A tryptophan on a loop, with a phenylalanine and a helix carrying acidic side chains nearby, marks this site on an archaeal M67 family peptidase. The binder is a nanobody, numbered sequentially along its chain. All structures and binding outcomes here are computed predictions, with nothing measured in a lab.

Target: MRVSGKLVKKMVEHAREKAEEEEVCGIILGKNNRALMVMRATNTSENPEYIYSMSARDIIRASDTAEELGYEVIGFYHSHPCGSPVPSGIDVARATWDGAYYIILNLKGNIKAWRWQENKKRFSEEKLIIE

Starting binder: QVQLQESGGGLVQAGGSLRLSCAASRSDVRLHVFNWYRQPPGMQRELVATIIVYGLTNYADSVKGRFTISRDRARNTVYLQMNSLKPEDTGVYYCNARLYYRYTGDTDDYWGQGTQVTVSS

This is the structural model for those sequences.
């Protein structure tokens, strides 16, 4: 997965605004394996310290933006404020979007990319290329 | 108003296949998320599959690997390919589509009338 340093900075800034209080989440727009834009989403979870949840409104808005820019929704990002940039058991249990890219980051600046494999019901680590 | 028309339902034996279609009445309307729901006899309506038109798909656990949602953007049409059908898949299948109003940020949704799918053992 390819992502610009500018987009990484935007995701890190988002996570740091909530610090250790909440997981943040957002939507990644781009083409194929290249991230071209990120859109913040609201974490609607009742347990936002440990879990994120994203509204249908944010997803629909992202699809509208993708149409306008000639992009597609290719994935999502979220933060583990006090954890590693590795999918949790809850992340695995909740993942449903086949072939989606996931970027997971923490407040220490550690960041990793993953891809959901629906047929194997697991995340596989993707090489993250920061340009 | 947008009207959604489902088609392709019917009677099929277990292990068979059906392809449902959902067509929007207006090609000038920008619909960004489509859902297929089903209502089994005597039960509540349940989500089966979702497509982000400019993006990704997902499925209920009960249909993963058997059902495939897809779209034809040129015809403003969404399909549900249903393979390896089971009697438990019997129900009325509804298409749902979501619209986003850019000026207000509001969403709205439209429902089809449903198409019956009956899977005999």
């Amino acid at each position: 997965m390819r992502v610009s340093g500018k987009l990484v900075k935007k995701m890190v800034e988002h996570a740091r605004e909530k610090a250790e209080e909440e997981e943040v989440c957002g939507i990644i727009l781009g083409k194929n394996n290249r991230a071209l834009m990120v859109m913040r989403a609201t974490n609607t979870s009742e347990n936002p310290e440990y879990i994120y949840s994203m509204s249908a409104r944010d997803i629909i808005r992202a699809s509208d933006t993708a149409e306008e820019l000639g992009y597609e929704v290719i994935g999502f990002y979220h933060s583990h404020p006090c954890g590693s940039p590795v999918p949790s058991g809850i992340d695995v249990a909740r993942a449903t979007w086949d072939g989606a890219y996931y970027i997971i980051l923490n407040l220490k600046g550690n960041i990793k990319a993953w891809r959901w494999q629906e047929n194997k019901k697991r995340f596989s680590e993707e090489k993250l290329i920061i340009e | 108003q947008v009207q959604l028309q489902e088609s392709g339902g019917g009677l099929v034996q277990a292990g068979g296949s059906l392809r449902l279609s959902c067509a929007a009445s207006r090609s000038d309307v920008r619909l960004h998320v489509f859902n297929w729901y089903r209502q089994p006899p005597g039960m509540q309506r349940e989500l089966v599959a979702t497509i982000i038109v400019y993006g990704l798909t997902n499925y209920a656990d009960s249909v993963k690997g058997r059902f495939t949602i897809s779209r034809d953007r040129a015809r403003n049409t969404v399909y549900l390919q249903m393979n390896s059908l089971k009697p438990e898949d019997t129900g009325v299948y509804y298409c749902n589509a979501r619209l986003y109003y850019r000026y207000t940020g509001d969403t709205d949704d439209y429902w089809g009338q449903g198409t019956q799918v009956t899977v005999s053992s």

Each design edits the best binder so far, called the parent, and its edits carry forward only if it beats that parent.

## Design 1

Binder Arg30 forms a salt bridge with target Glu67, Gly55 grazes target Glu72 and Val73, and Gly105's backbone hydrogen-bonds to target Arg57. Would binding be better or worse after Arg30Ile + Gly55Glu + Gly105Asp?

Result: Worse, the prediction says, with no reliable pose. Losing the salt bridge may contribute.

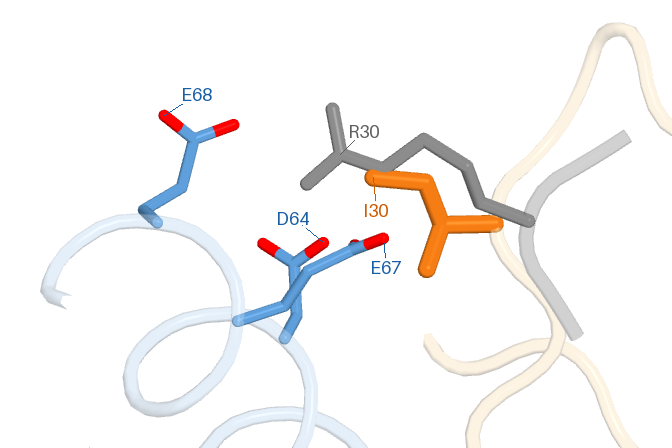
Arg30Ile on the parent's pose near target Asp64, Glu67 and Glu68, with the old side chain gray, the new one orange and target residues blue. The close-ups each come from a single predicted structure, whose polar contacts are dashed; the text counts only contacts that most of the models share.

## Design 2

Weaker or stronger: the binder with Gly105Asp alone, where its backbone meets target Arg57?

Result: Predicted weaker. Asp105 gains a salt bridge to that arginine, but the pose shifts and binder His32 loses contacts with target Ser63 and Asp64, which may outweigh the gain.

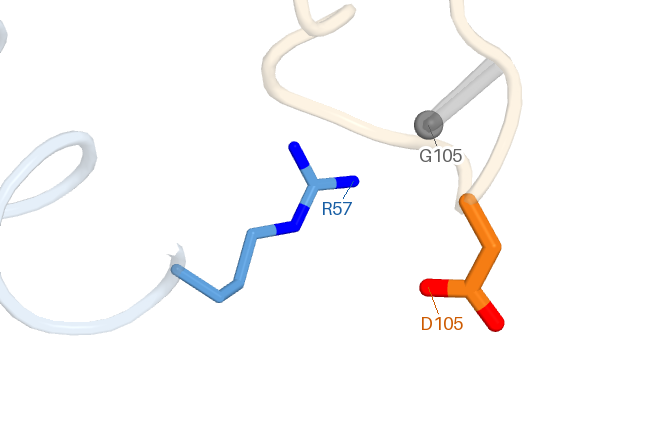
Gly105Asp beside target Arg57, with the parent laid onto the new pose.

## Design 3

Binder Thr50 and Thr57 brush target Trp97, while Gly105 bonds to target Arg57. Is Thr50Ile + Thr57Leu + Gly105Ile an upgrade?

Result: No, a predicted downgrade. Without a dependable pose, the cause is unclear.

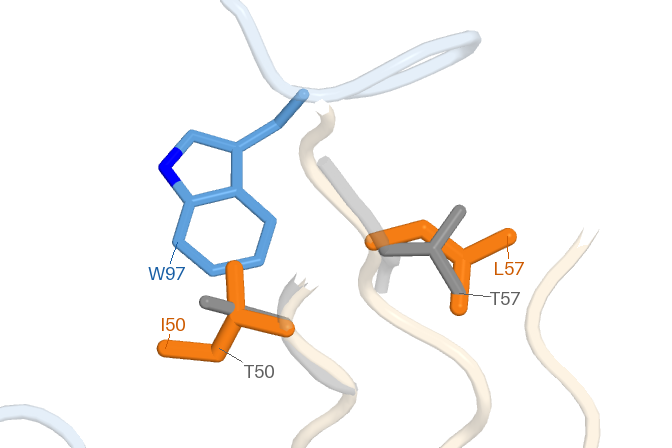
Thr50Ile + Thr57Leu on the parent's pose, near target Trp97.

## Design 4

Binder Ile52 and Leu56 both rest against target Val73 and Trp97, and Thr57 skims the tryptophan's loop. True or false: Ile52Glu + Leu56Ile + Thr57Asn strengthens binding?

Result: False; predicted binding gets far weaker, and no clear pose emerges. Placing a charge against hydrophobic residues is one plausible cost.

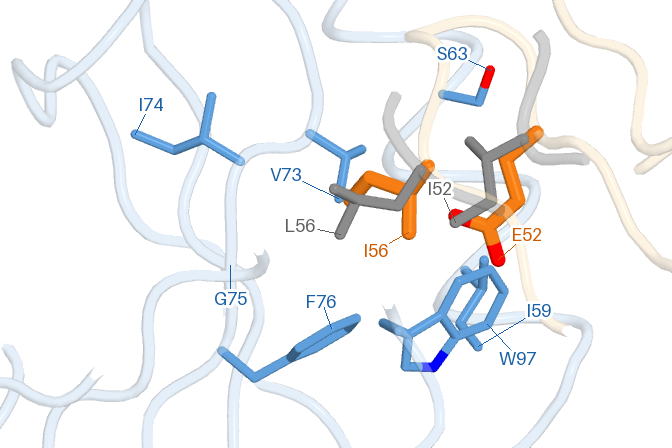
Ile52Glu + Leu56Ile on the parent's pose, near target Ile59, Val73 and Trp97.

## Design 5

Binder His32, in CDR1, hydrogen-bonds to target Ser63, Asp64 and Glu67. Could His32Asp give a tighter hold?

Result: No, the modelled hold is much looser and the placement uncertain. In the parent's pose, aspartate would face two acids, probably trading hydrogen bonds for repulsion.

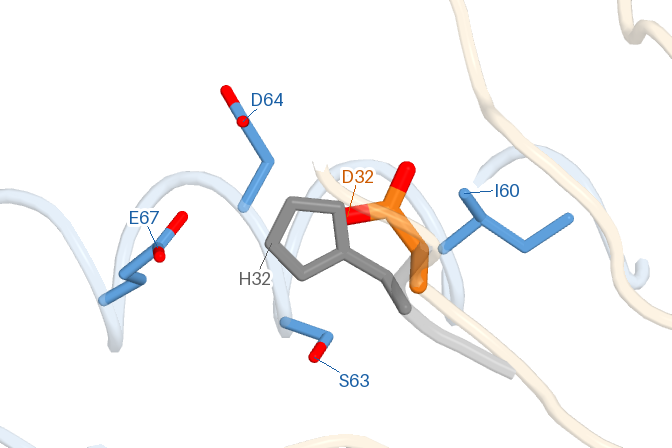
His32Asp on the parent's pose, near target Ser63, Asp64 and Glu67.

## Design 6

Binder Leu56 contacts target Phe76 and Trp97, Arg98 leans on target Ile60, and Gly105 bonds to target Arg57. Does Leu56Ile + Arg98Ser + Gly105Asp improve, impair or maintain binding?

Result: It is expected to impair binding, and the pose is unresolved. Gly105Asp is unfavorable alone, so the other edits' share is unknown.

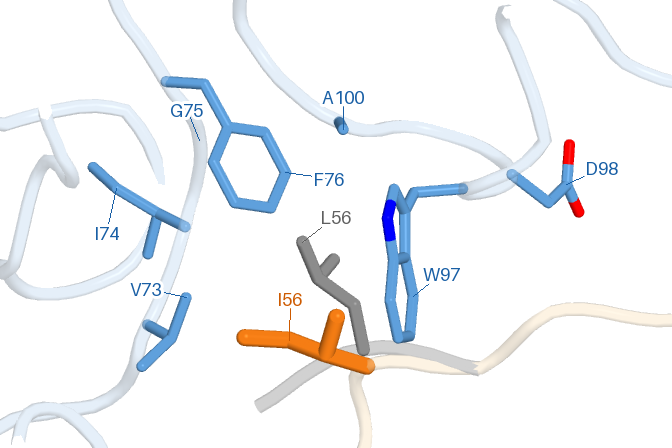
Leu56Ile on the parent's pose, near target Val73, Phe76 and Trp97.

## Design 7

Binder Ile52 and Leu56 cover the hydrophobic patch around target Trp97, and Arg98 touches target Ile60. Would binding be better or worse after Ile52Val + Leu56Glu + Arg98Ser?

Result: Far worse in the prediction, with no trustworthy pose. Burying glutamate in that patch may be costly, though no edit is isolated.

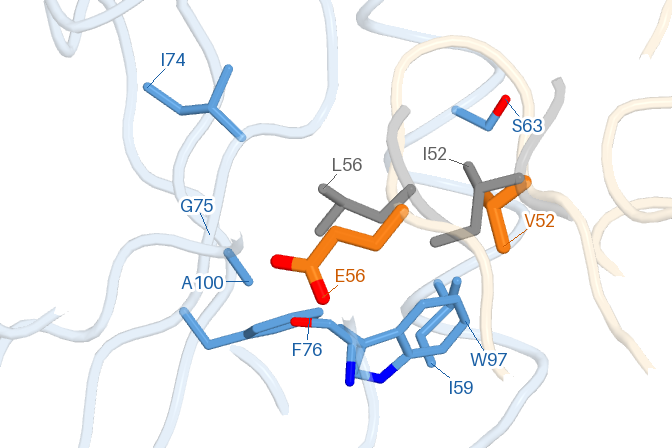
Ile52Val + Leu56Glu on the parent's pose, near target Ile59, Phe76 and Trp97.

## Design 8

Binder Leu56, in CDR2, nestles among target Val73, Phe76, Trp97 and Ala100. Weaker or stronger: the binder with Leu56Phe?

Result: Predicted much weaker, without a settled pose. The rigid ring may not fit where leucine sits in this parent.

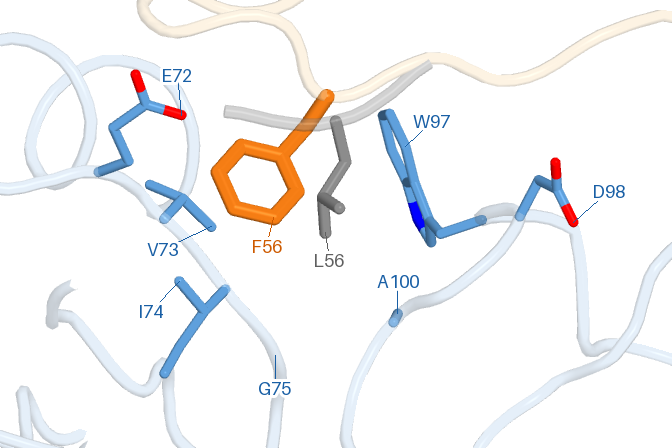
Leu56Phe on the parent's pose, near target Val73, Trp97 and Ala100.

## Design 9

Next door, binder Gly55 hardly reaches target Glu72 and Val73. Is Gly55Phe an upgrade?

Result: No, a predicted sideways move, so it is not kept. The ring meets target Ile59, Val73, Phe76 and Trp97, but the pose shifts and binder His32 loses contacts with target Ser63 and Asp64. Gains and losses may cancel.

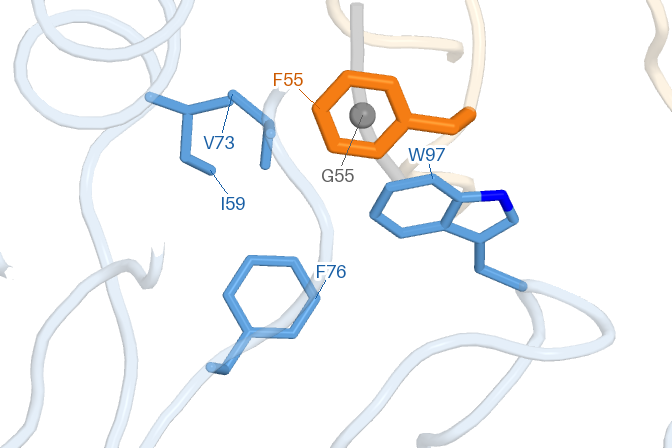
Gly55Phe among target Ile59, Val73, Phe76 and Trp97, in the new pose.

## Design 10

Binder Tyr54 hydrogen-bonds to target Glu67, Leu56 sits in the hydrophobic patch, and Thr107 lies against target Arg57. True or false: Tyr54Met + Leu56Val + Thr107Gly strengthens binding?

Result: False; computed binding gets far weaker, with no convincing pose. All three side chains shrink, plausibly giving up too much contact.

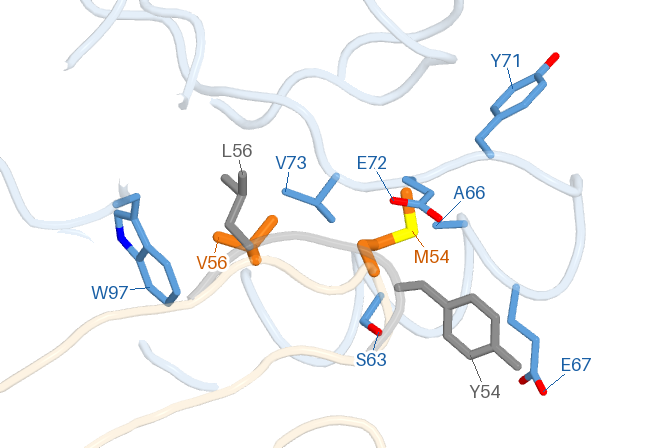
Tyr54Met + Leu56Val on the parent's pose, near target Glu67, Val73 and Trp97.

## Design 11

Binder Tyr54 both bonds to and rests on target Glu67, while its backbone pairs with that of target Val73. Could Tyr54Val give a tighter hold?

Result: No, a much looser hold is predicted, and the pose is uncertain. Valine lacks the ring and hydroxyl that probably secure this contact.

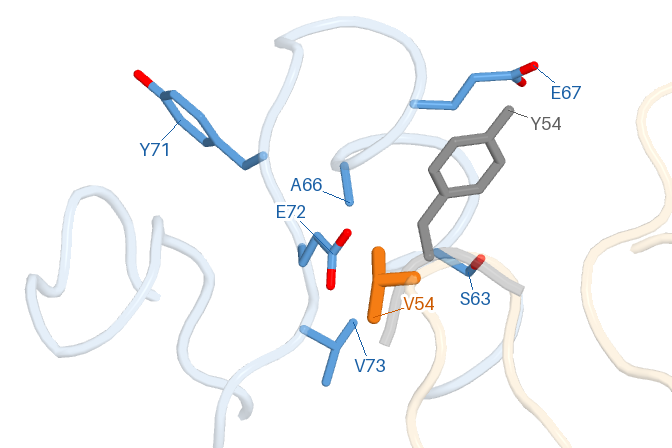
Tyr54Val on the parent's pose, near target Glu67, Glu72 and Val73.

## Design 12

Binder His32 bonds to the target helix at Ser63, Asp64 and Glu67. Does His32Ile improve, impair or maintain binding?

Result: It greatly impairs predicted binding, leaving no reliable pose. Since aspartate also fares badly, this parent seems to depend on histidine's hydrogen bonds.

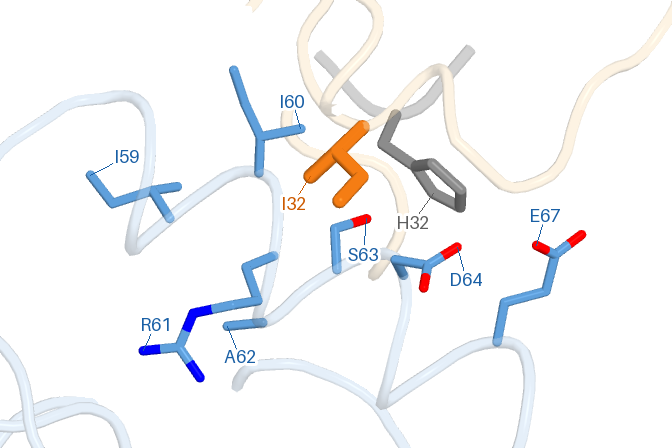
His32Ile on the parent's pose, near target Ser63, Asp64 and Glu67.

## Design 13

Binder Thr107, in CDR3, lies against target Arg57. Would binding be better or worse after Thr107Ile?

Result: Far worse, as modelled. A small polar residue may suit this charged neighbor better, but there is no firm pose to confirm it.

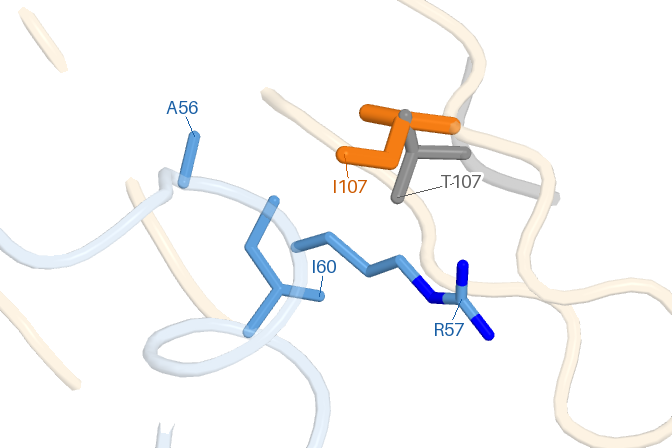
Thr107Ile near target Ala56, Arg57 and Ile60.

## Design 14

Binder Val53 grazes target Ser63, Gly55 skims target Glu72 and Val73, and Leu56 occupies the hydrophobic patch. Weaker or stronger: the binder with Val53Ser + Gly55Phe + Leu56Phe?

Result: Predicted stronger, and this becomes the parent. Ser53 hydrogen-bonds to target Ser63, Phe55 covers target Ile59, Val73, Phe76 and Trp97, and Phe56 meets target Ile59 and Phe76. The pose shifts: binder Thr57 gains a hydrogen bond to target Thr96, while His32 trades bonds to target Ser63 and Asp64 for contact with Ile60.

Neither phenylalanine helps alone. Phe55 may reposition the loop so that Phe56 fits, although Ser53's contribution cannot be separated.

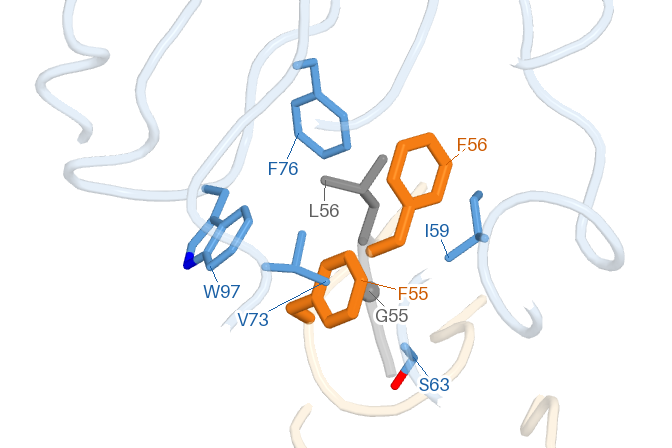
Gly55Phe + Leu56Phe among target Ile59, Val73, Phe76 and Trp97, in the new pose.

## Design 15

Binder Arg102, in CDR3, forms a salt bridge with target Asp64. Is Arg102Trp an upgrade?

Result: No, a large predicted downgrade. Tryptophan only brushes target Arg57, Arg61 and Asp64. Binder Phe56 also loses target Phe76, and Gly105 its bond to target Arg57, suggesting that the salt bridge steadies the wider interface.

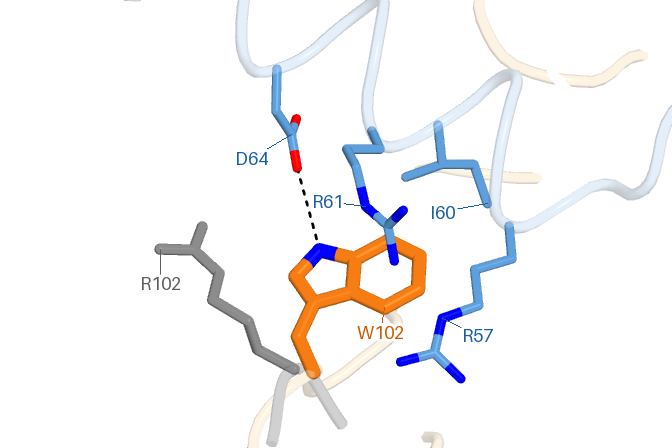
Arg102Trp near target Arg57, Arg61 and Asp64.

## Design 16

Binder His32 now rests on target Ile60. True or false: His32Asp strengthens binding in this parent?

Result: True, predicted binding improves, and the edit is kept. Asp32 also touches target Ile60, so contacts do not explain the gain. The penalty in Design 5 probably disappears because histidine no longer bonds to the target's acids.

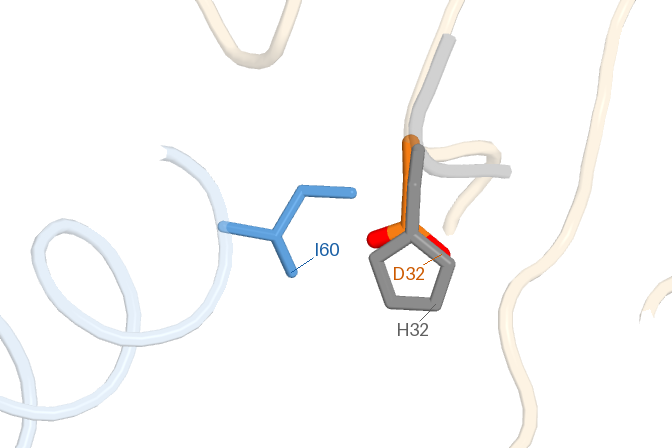
His32Asp beside target Ile60.

## Design 17

Binder Arg98, in CDR3, now has no consistent target contact. Could Arg98Lys give a tighter hold?

Result: No, the predicted hold stays similar, and the parent stands. Lysine keeps the charge and likewise makes no lasting contact, which probably explains the tie.

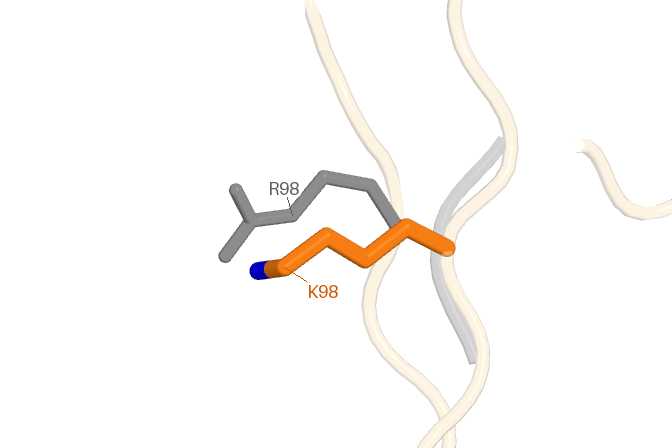
Arg98Lys, with no target residue close enough to draw.

## The final binder

The best design carries His32Asp + Val53Ser + Gly55Phe + Leu56Phe. It is predicted to bind far better than the starting binder, with moderate confidence in its interface.

Final binder: QVQLQESGGGLVQAGGSLRLSCAASRSDVRLDVFNWYRQPPGMQRELVATIISYFFTNYADSVKGRFTISRDRARNTVYLQMNSLKPEDTGVYYCNARLYYRYTGDTDDYWGQGTQVTVSS

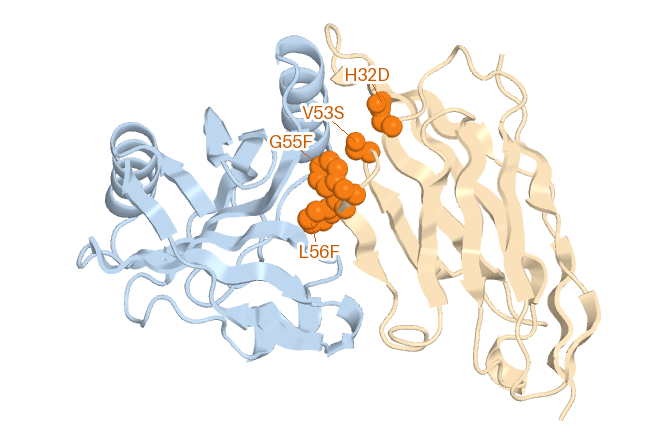
The final complex, with the target pale blue, the binder pale orange and side chains that differ from the start as orange spheres.

The predictions favor a hydrophobic CDR2 core: phenylalanines together at binder positions 55 and 56 over target Ile59, Val73, Phe76 and Trp97, with binder Ile52 against the helix. Around it, hydroxyl-bearing Ser53, Tyr54 and Thr57 hydrogen-bond to target Ser63, Glu72 and Thr96, respectively. Binder Arg30 and Arg102 supply positive partners for target Glu67 and Asp64, and Gly105 offers its backbone to target Arg57.

They disfavor replacing binder Arg102 with tryptophan and, in the starting binder, Tyr54Val, Gly105Asp, Thr107Ile and combinations that put glutamate in the hydrophobic patch. Binder position 32 depends on context: histidine is favored while it bonds to the acidic helix, and aspartate only once the CDR2 edits have shifted the pose.